A phenylalanine, set among valines in a helical patch, was the most distinctive residue of the binding site on the target, a response regulator transcription factor from Actinomycetota. The binder was a 90-residue minibinder. All structures and binding effects described here were computed, not measured, and may be mistaken.

Target sequence: MDILLLTDRDEFEQSLSVLRVFGHSVVRAPLAITAPADCHSATAVLVDGCTDLTISRETCRRLCTWLPSAAVVAVVSAEDFAAVDLDWQVDDVLVATAGPAEAHARLRLALARRRGSVHNTLQFGDLVIHPDSYTASLSNRELDLTLTEFKLLNHLVRHAGEAFTRTRLLREVWGGGGSRRKVDVHVQRLRAKLGPEHESIVDTVRGVGYMTPESPQPQWAIAN

Starting binder: SHFAFMASLYERFMKDPEGSMDAVFEAGKAYYRETGDSQILQLLLFLIERLNSEELRSKFYEKLKELAREYEEEFGEEDEEIKELRRRLR

Modelled complex:
């Protein structure tokens, strides 16, 4: 997720910096926002509610207007938990001592609710991809993908019918770094996780590279 | 899942950083060898840097350098993730 931390406290940022290690893009900005440009292009926002509830409430309400598709979660002390009500227009509330697993789960669920289950999905036969939550399922079984494996799968499926060279995949999935053998290793790992009946979702195009084939199974079979 | 496993290691560390680091590192190493994913190496480095004991930090930096060589052998020295890891390990 592209996460925006709205805070004036270094300790708030430090406590949540671990989310970068879990593969999130994390950017900090001041708690009070005054213009739509202050929101960046975040998909999820954590608002520091531990300093000033009045400012934090106003920030949350402005985010509802200026980032209507973003998940907004207020982070408060246990003592202030009941002070966050519907007037804040947030998607959820976290206690300030929450760990990265809880923060991730609440943000993921909040984002899914905000964007709806069917409007932001990619479907390819038995495969369903939720790009905003970095999740994929195959025949209703959630795939245990690493972030890189997810990004590779999502990129190929989003461009079904288009063949990609290993050099293009390095640029477009890895940001240009690494060896071409990295692509081959990740394709092999991804195929193993898809299983023998679905390895063709990531197909080898001899002399070119890799692609997801154009034609999936009927749409209704994979709708969620 | 991958995320849940990494979060569980983080939570074990935060309860007792100095006392848990041996078990956390060995669990992270085993997970790296199973998955081949460099994110676990980044988590281990993050945790090592938060140890209070200089002796323990030195010990686990050396252990992490060994894992970083395994990653480098598989993906090469030009890999951006290994370059970043090496920069932080000196």
């Amino acid at each position: 997720m592209d996460i925006l931390l709205l805070t004036d406290r270094d300790e708030f940022e430090q406590s949540l910096s671990v989310l970068r290690v879990f593969g999130h893009s994390v950017v900090r900005a001041p708690l009070a926002i005054t213009a739509p440009a202050d929101c960046h292009s975040a998909t999820a926002v954590l608002v520091d509610g531990c300093t000033d509830l009045t400012i934090s409430r106003e920030t949350c309400r402005r985010l509802c207007t200026w980032l209507p598709s973003a998940a907004v979660v207020a982070v408060v002390s246990a003592e202030d938990f009941a002070a966050v009500d519907l007037d804040w227009q947030v998607d959820d509330v976290l206690v300030a001592t929450a760990g990265p697993a809880e923060a991730h789960a609440r943000l993921r669920l909040a984002l899914a609710r905000r964007r709806g289950s069917v409007h932001n999905t990619l479907q390819f036969g038995d495969l369903v991809i939720h790009p905003d939550s970095y999740t994929a399922s195959l025949s209703n079984r959630e795939l245990d993908l690493t972030l890189t494996e997810f990004k590779l799968l999502n990129h190929l499926v989003r461009h079904a019918g288009e063949a990609f060279t290993r050099t293009r995949l390095l640029r477009e999935v890895w940001g240009g770094g690494g060896s071409r053998r990295k692509v081959d290793v990740h394709v092999q790992r991804l195929r193993a996780k898809l299983g023998p009946e679905h390895e063709s979702i990531v197909d080898t195009v001899r002399g070119v590279g890799y692609m997801t084939p154009e034609s999936p199974q009927p749409q209704w079979a994979i709708a969620n | 899942s991958h995320f849940a496993f990494m979060a569980s290691l983080y939570e074990r560390f935060m309860k007792d950083p100095e006392g848990s680091m041996d078990a956390v590192f060995e669990a992270g190493k085993a997970y790296y060898r199973e998955t081949g994913d460099s994110q676990i190496l980044q988590l281990l480095l993050f945790l090592i840097e938060r140890l209070n004991s200089e002796e323990l930090r030195s010990k686990f930096y050396e252990k992490l350098k060994e894992l970083a060589r395994e990653y480098e052998e598989e993906f090469g020295e030009e890999d951006e993730e290994i370059k970043e890891l090496r920069r932080r390990l000196r």

At the outset, the binder's F3, M6 and A7 lay against this phenylalanine, F22, while its Y10, L43 and F46 covered the target's V18 and V21. Binder D37 hydrogen-bonded to target T146, and binder E74 and D79 formed salt bridges with target R189 and K182, respectively.

## Round 1: M6, Y10 and E81

The combination of M6→F, Y10→F and E81→Q was predicted to reduce affinity. In helix 1, M6 had touched target V21 and F22, and Y10 target V18 and P100, while loop residue E81 only grazed target K182. The variant could not be placed reliably, leaving the cause unresolved, and the starting design was kept.

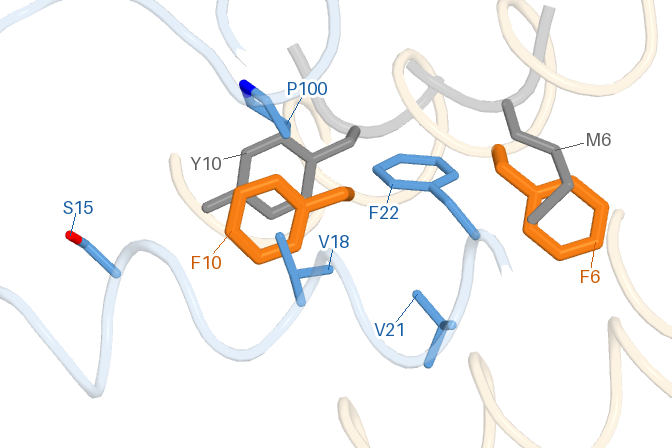
Y10→F and M6→F near target V18, V21, F22 and P100, with old side chains gray, new ones orange and target residues blue. In every panel, a dashed line is a polar contact in that particular model; the text goes by what most predictions agree on, which may be fewer bonds.

## Round 2: E74

According to the model, E74→G likely had little effect on binding. Helix 4 lost its salt bridge to target R189, and binder G36 its hydrogen bond to that residue. New contacts from binder E77 and E78 to target G178 may have compensated. The edit was not kept.

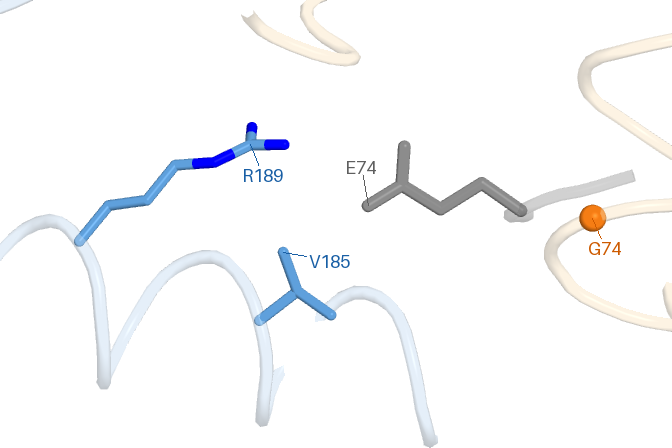
E74→G beside target V185 and R189.

## Round 3: F75

Relative to the best design so far, F75→D hardly altered the predicted association. The helix 4 phenylalanine had rested on target K182, V185 and H186, whereas aspartate found no stable partner. Binder D37 and E81 gained contacts with target T148 and G177, perhaps offsetting the loss. F75 was retained.

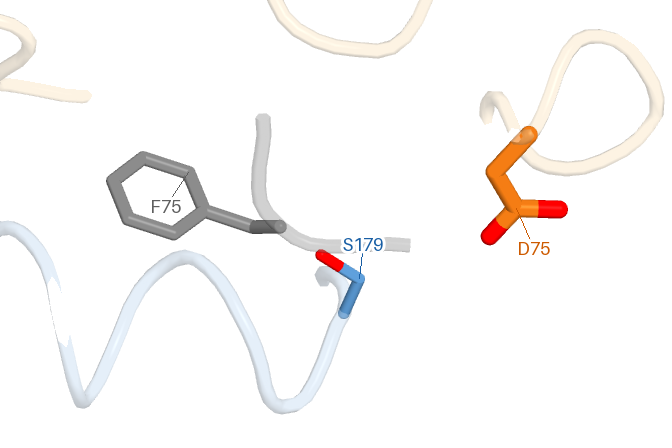
F75→D near target S179, with the old binder superimposed on the new pose.

## Round 4: F3, E11 and E74

The computed effect of F3→Y, E11→D and E74→R was neutral. Tyrosine kept the contact with target F22 but not A101 or H104, D11 lost a marginal contact with target A101, and R74 brought a positive charge close to target R189. The contacts did not explain this tolerance, and the edits were dropped.

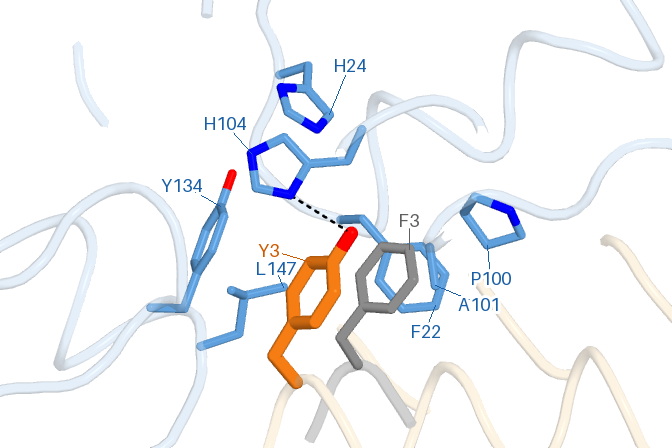
F3→Y among target F22, A101 and H104.

## Round 5: A7, F46 and E78

After A7→S, F46→Y and E78→D, the binder was expected to gain affinity. S7 added a hydrogen bond to the backbone of target A101. In helix 3, Y46 still covered target V18 and V21, but also bonded to target S17 and the backbone of Q14 and V18. Loop residue D78 met target G177 and bonded to the G178 backbone, while binder E74 switched from target R189 to R181.

Adding hydrogen bonds without giving up packing plausibly helped, although no single edit could be credited. All three were carried forward.

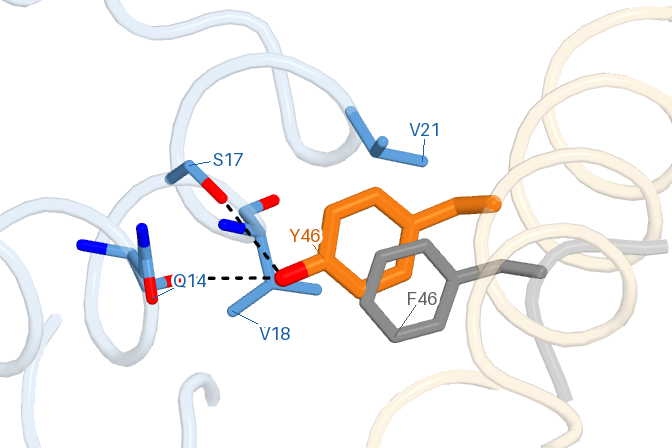
F46→Y beside target Q14, S17, V18 and V21.

## Round 6: Q39 and E74

With Q39→T and E74→D, modelled engagement with the target faded sharply. Q39 in helix 3 had bonded to the backbone of target V21, and E74 had paired with target R181. The shorter replacements may have fallen out of reach, but no dependable complex emerged to show this. Both were discarded.

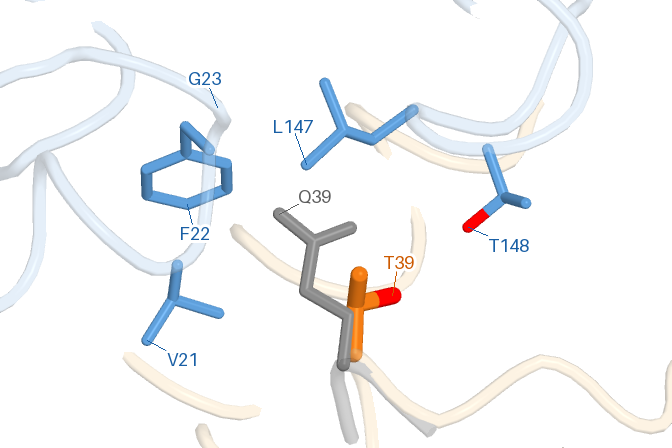
Q39→T near target V21, F22 and L147.

## Round 7: Y10 and E80

The pair Y10→R and E80→Q was classed by the prediction as strongly affinity-reducing. Y10 had lain on target V18 and P100, and loop residue E80 on target G175. A charged arginine would probably suit that nonpolar patch poorly, though the variant's placement was uncertain and the edits were not separated. Neither was kept.

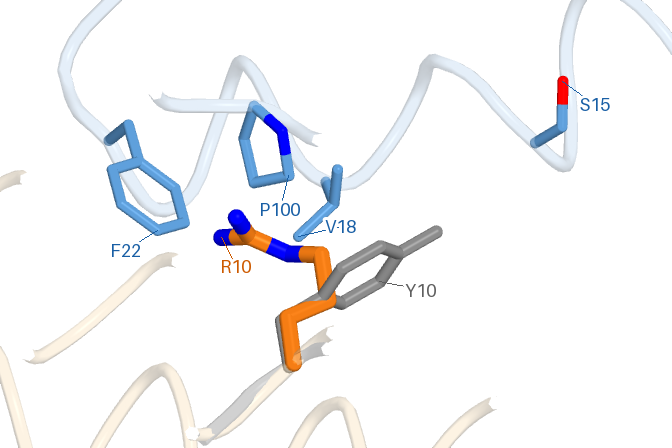
Y10→R near target V18, F22 and P100, with the variant superimposed on the earlier design's pose.

## Round 8: M6 and G36

By the model's account, M6→L with G36→M likely enhanced binding. Leucine preserved the contact with target F22, and methionine gave the loop a side chain that reached target V185. Nearby, binder E34 and T35 gained contacts with target R189 and T146. A better-seated loop was one possible explanation, but either edit could have contributed. Both entered the best design so far.

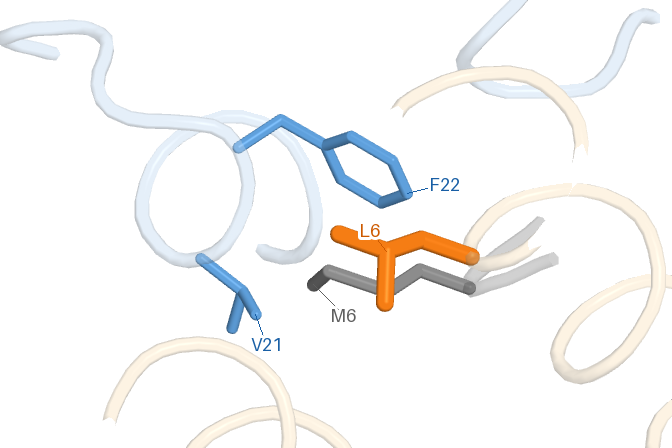
M6→L beside target V21 and F22.

## Round 9: Q39

Compared with the best design so far, Q39→R greatly weakened the predicted association. Glutamine had bridged two parts of the target, bonding to the V21 backbone while leaning on L147. Arginine gave no trustworthy binding mode, perhaps because this junction could not accommodate its length and charge. Q39 stayed.

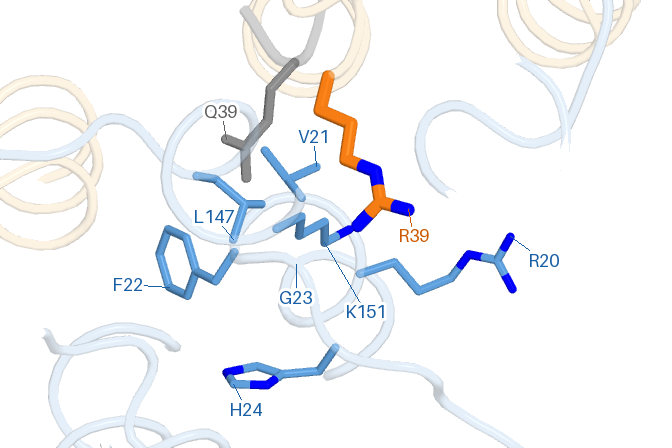
Q39→R among target R20, V21, L147 and K151.

## Round 10: E80

The effect of E80→N on modelled binding was neutral. Asparagine hydrogen-bonded to the backbone of target G175 and G176, which glutamate had also contacted, suggesting that the negative charge was dispensable. The edit was not adopted.

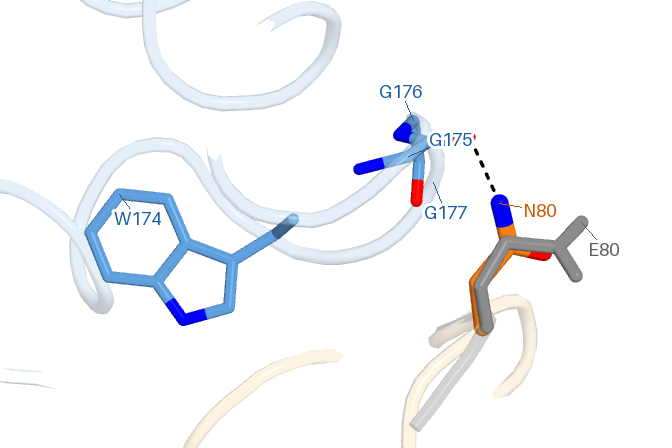
E80→N beside target W174, G175 and G176.

## Round 11: E11 and E80

After E11→Q and E80→Q, expected affinity was on a par with the best design so far. Q11 settled against target G99, and Q80 preserved the backbone hydrogen bond with target G176. Neither was kept, but this tolerance pointed to Y10→R as the likelier cause of the loss in round 7.

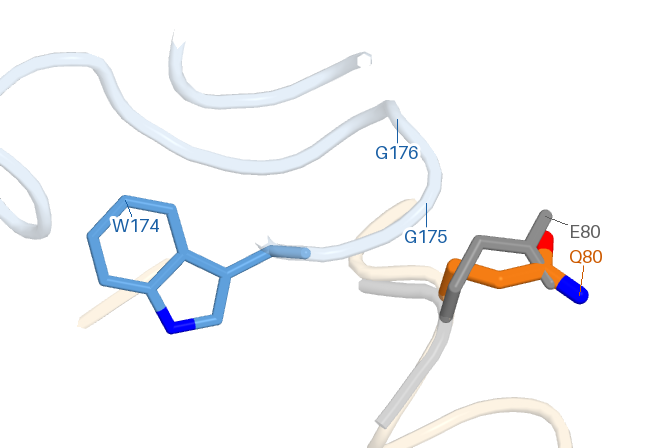
E80→Q beside target W174, G175 and G176.

## Round 12: F75

The F75→H variant's predicted engagement faded. Histidine held neither the packing against target K182 and V185 nor the backbone bond with S179, and binder D78 lost its contacts with the target's glycine-rich loop. Since aspartate had been tolerated here in the starting design, the value of phenylalanine seemed to depend on the surrounding interface. F75 remained.

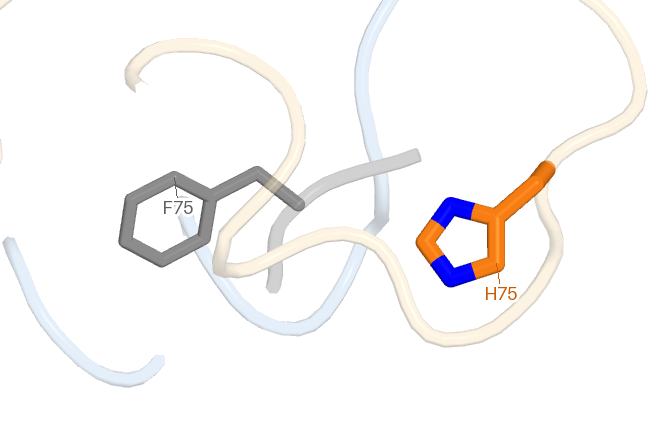
F75→H, with the old binder superimposed on the new pose and no target residue near enough to draw.

## Round 13: H2, D37 and E81

Together, H2→F, D37→N and E81→H were computed to be strongly affinity-reducing. H2 in helix 1 had contacted target D144 through T146, loop residue D37 had bonded to target T148, and E81 had formed a salt bridge with target K182. Without a credible complex, the loss could not be apportioned. All three were discarded.

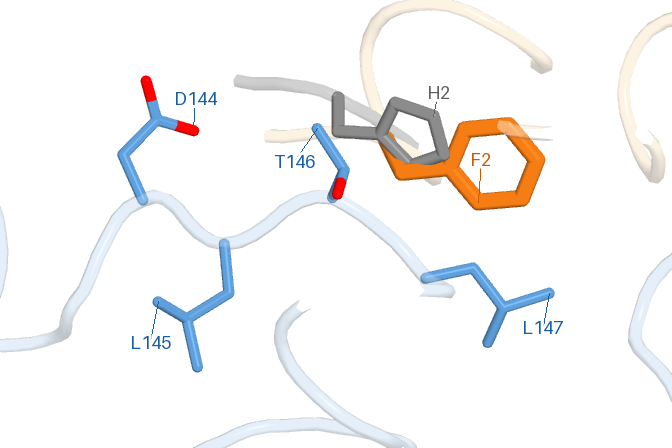
H2→F beside target D144, L145, T146 and L147.

## Round 14: D79

The model indicated that D79→E likely diminished binding. This loop aspartate had paired with target K182 and touched G178, whereas glutamate only brushed target W174 and G176. With charge unchanged, the extra methylene presumably spoiled the geometry of the salt bridge. D79 was retained.

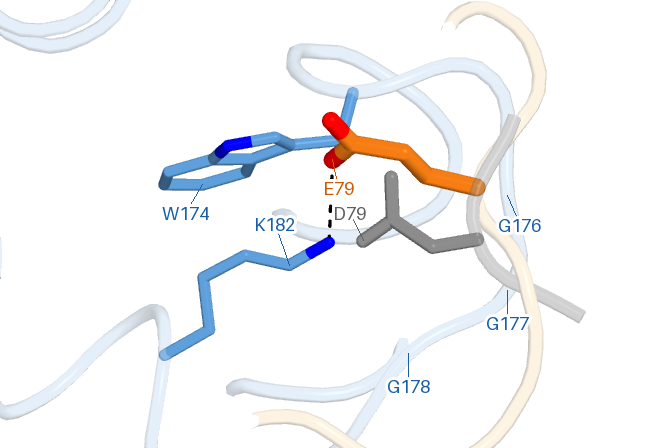
D79→E near target W174, G176, G178 and K182.

## Round 15: Y31

Against the best design so far, Y31→A weakened the computed association. Y31 in helix 2 had scarcely reached target T146, yet its removal also cost binder M36 its contact with target V185. The ring may therefore have supported the neighboring loop. The edit was dropped.

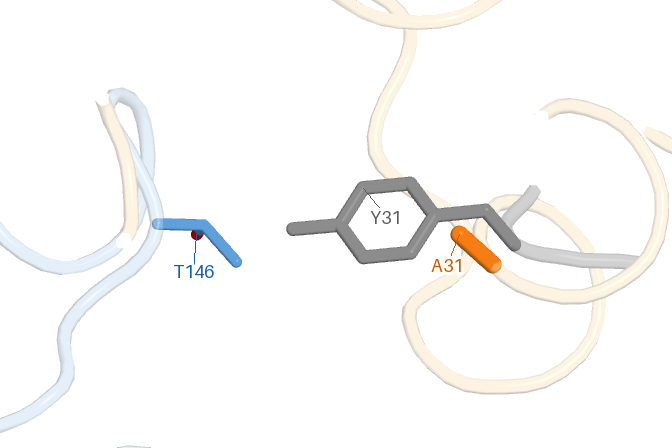
Y31→A near target T146.

## Round 16: M36

The predicted effect of M36→L on binding was positive. Methionine had rested on target V185, whereas leucine only skimmed V185 and H186, and binder D79 lost its contact with target G178. The contacts did not account for the gain. The edit was carried forward.

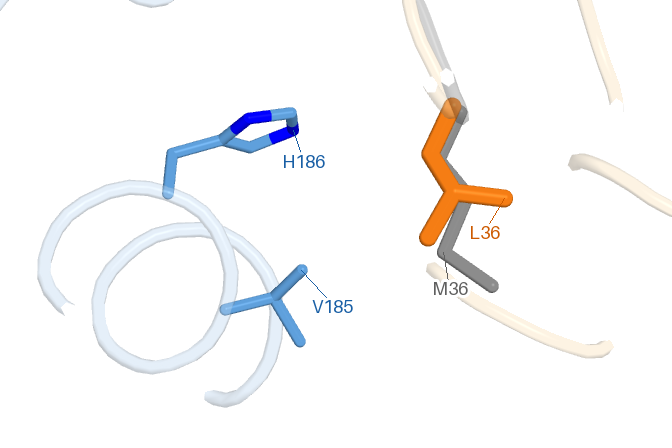
M36→L near target V185 and H186.

## Round 17: D37 and E80

After D37→E and E80→N, the binder was expected to lose affinity. E37 still bonded to target T146 and T148, but lost the bond to the T148 backbone and brought its charge near target E149. N80 stayed against target G175 and G176. Because E80→N alone had been neutral, the longer acid at position 37 was the likelier cause. Neither edit was kept.

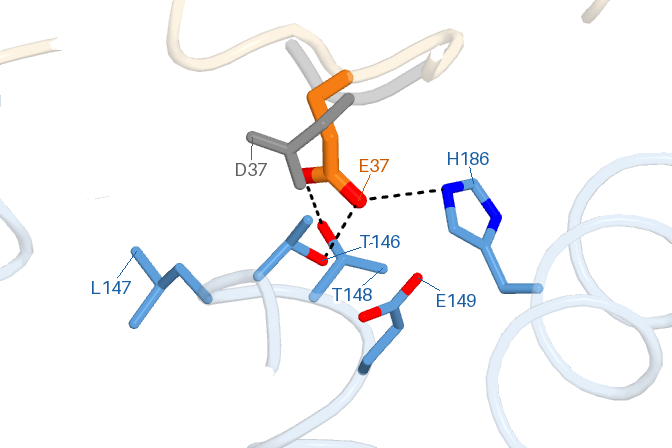
D37→E beside target T146, T148 and E149.

## The final design and the target's preferences

The best design overall came from round 16 and carried M6→L, A7→S, G36→L, F46→Y and E78→D. It was predicted to bind far better than the starting design, with a confidently modelled interface.

Final binder: SHFAFLSSLYERFMKDPEGSMDAVFEAGKAYYRETLDSQILQLLLYLIERLNSEELRSKFYEKLKELAREYEEEFGEDDEEIKELRRRLR

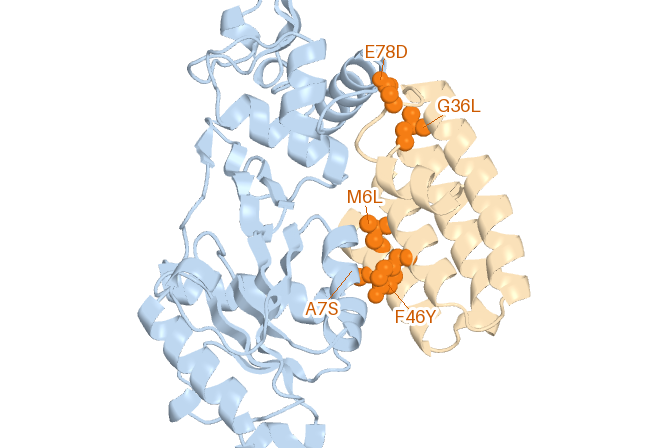
The final complex, with the target pale blue, the binder pale orange and side chains that differ from the start as orange spheres.

The predictions favored nonpolar cover for target V18, V21 and F22, supplied by binder F3, L6, Y10, L43 and Y46, with the Y46 hydroxyl also reaching the target backbone. Around target T146 to T148, they favored a short acid at binder position 37 and glutamine at 39. Leucine did best at binder position 36, and tyrosine was preferred to alanine at 31. Target R181, K182 and the adjoining glycine-rich loop suited an acidic binder segment, particularly aspartate at 79, alongside F75. Binder position 80 tolerated neutral amides.

The changes to avoid, on these predictions, were arginine at 39 and probably at 10, histidine at 75, and lengthening the aspartate at 79 and probably at 37. At those two acidic positions, matching the charge appeared insufficient unless the side chain's length also fitted.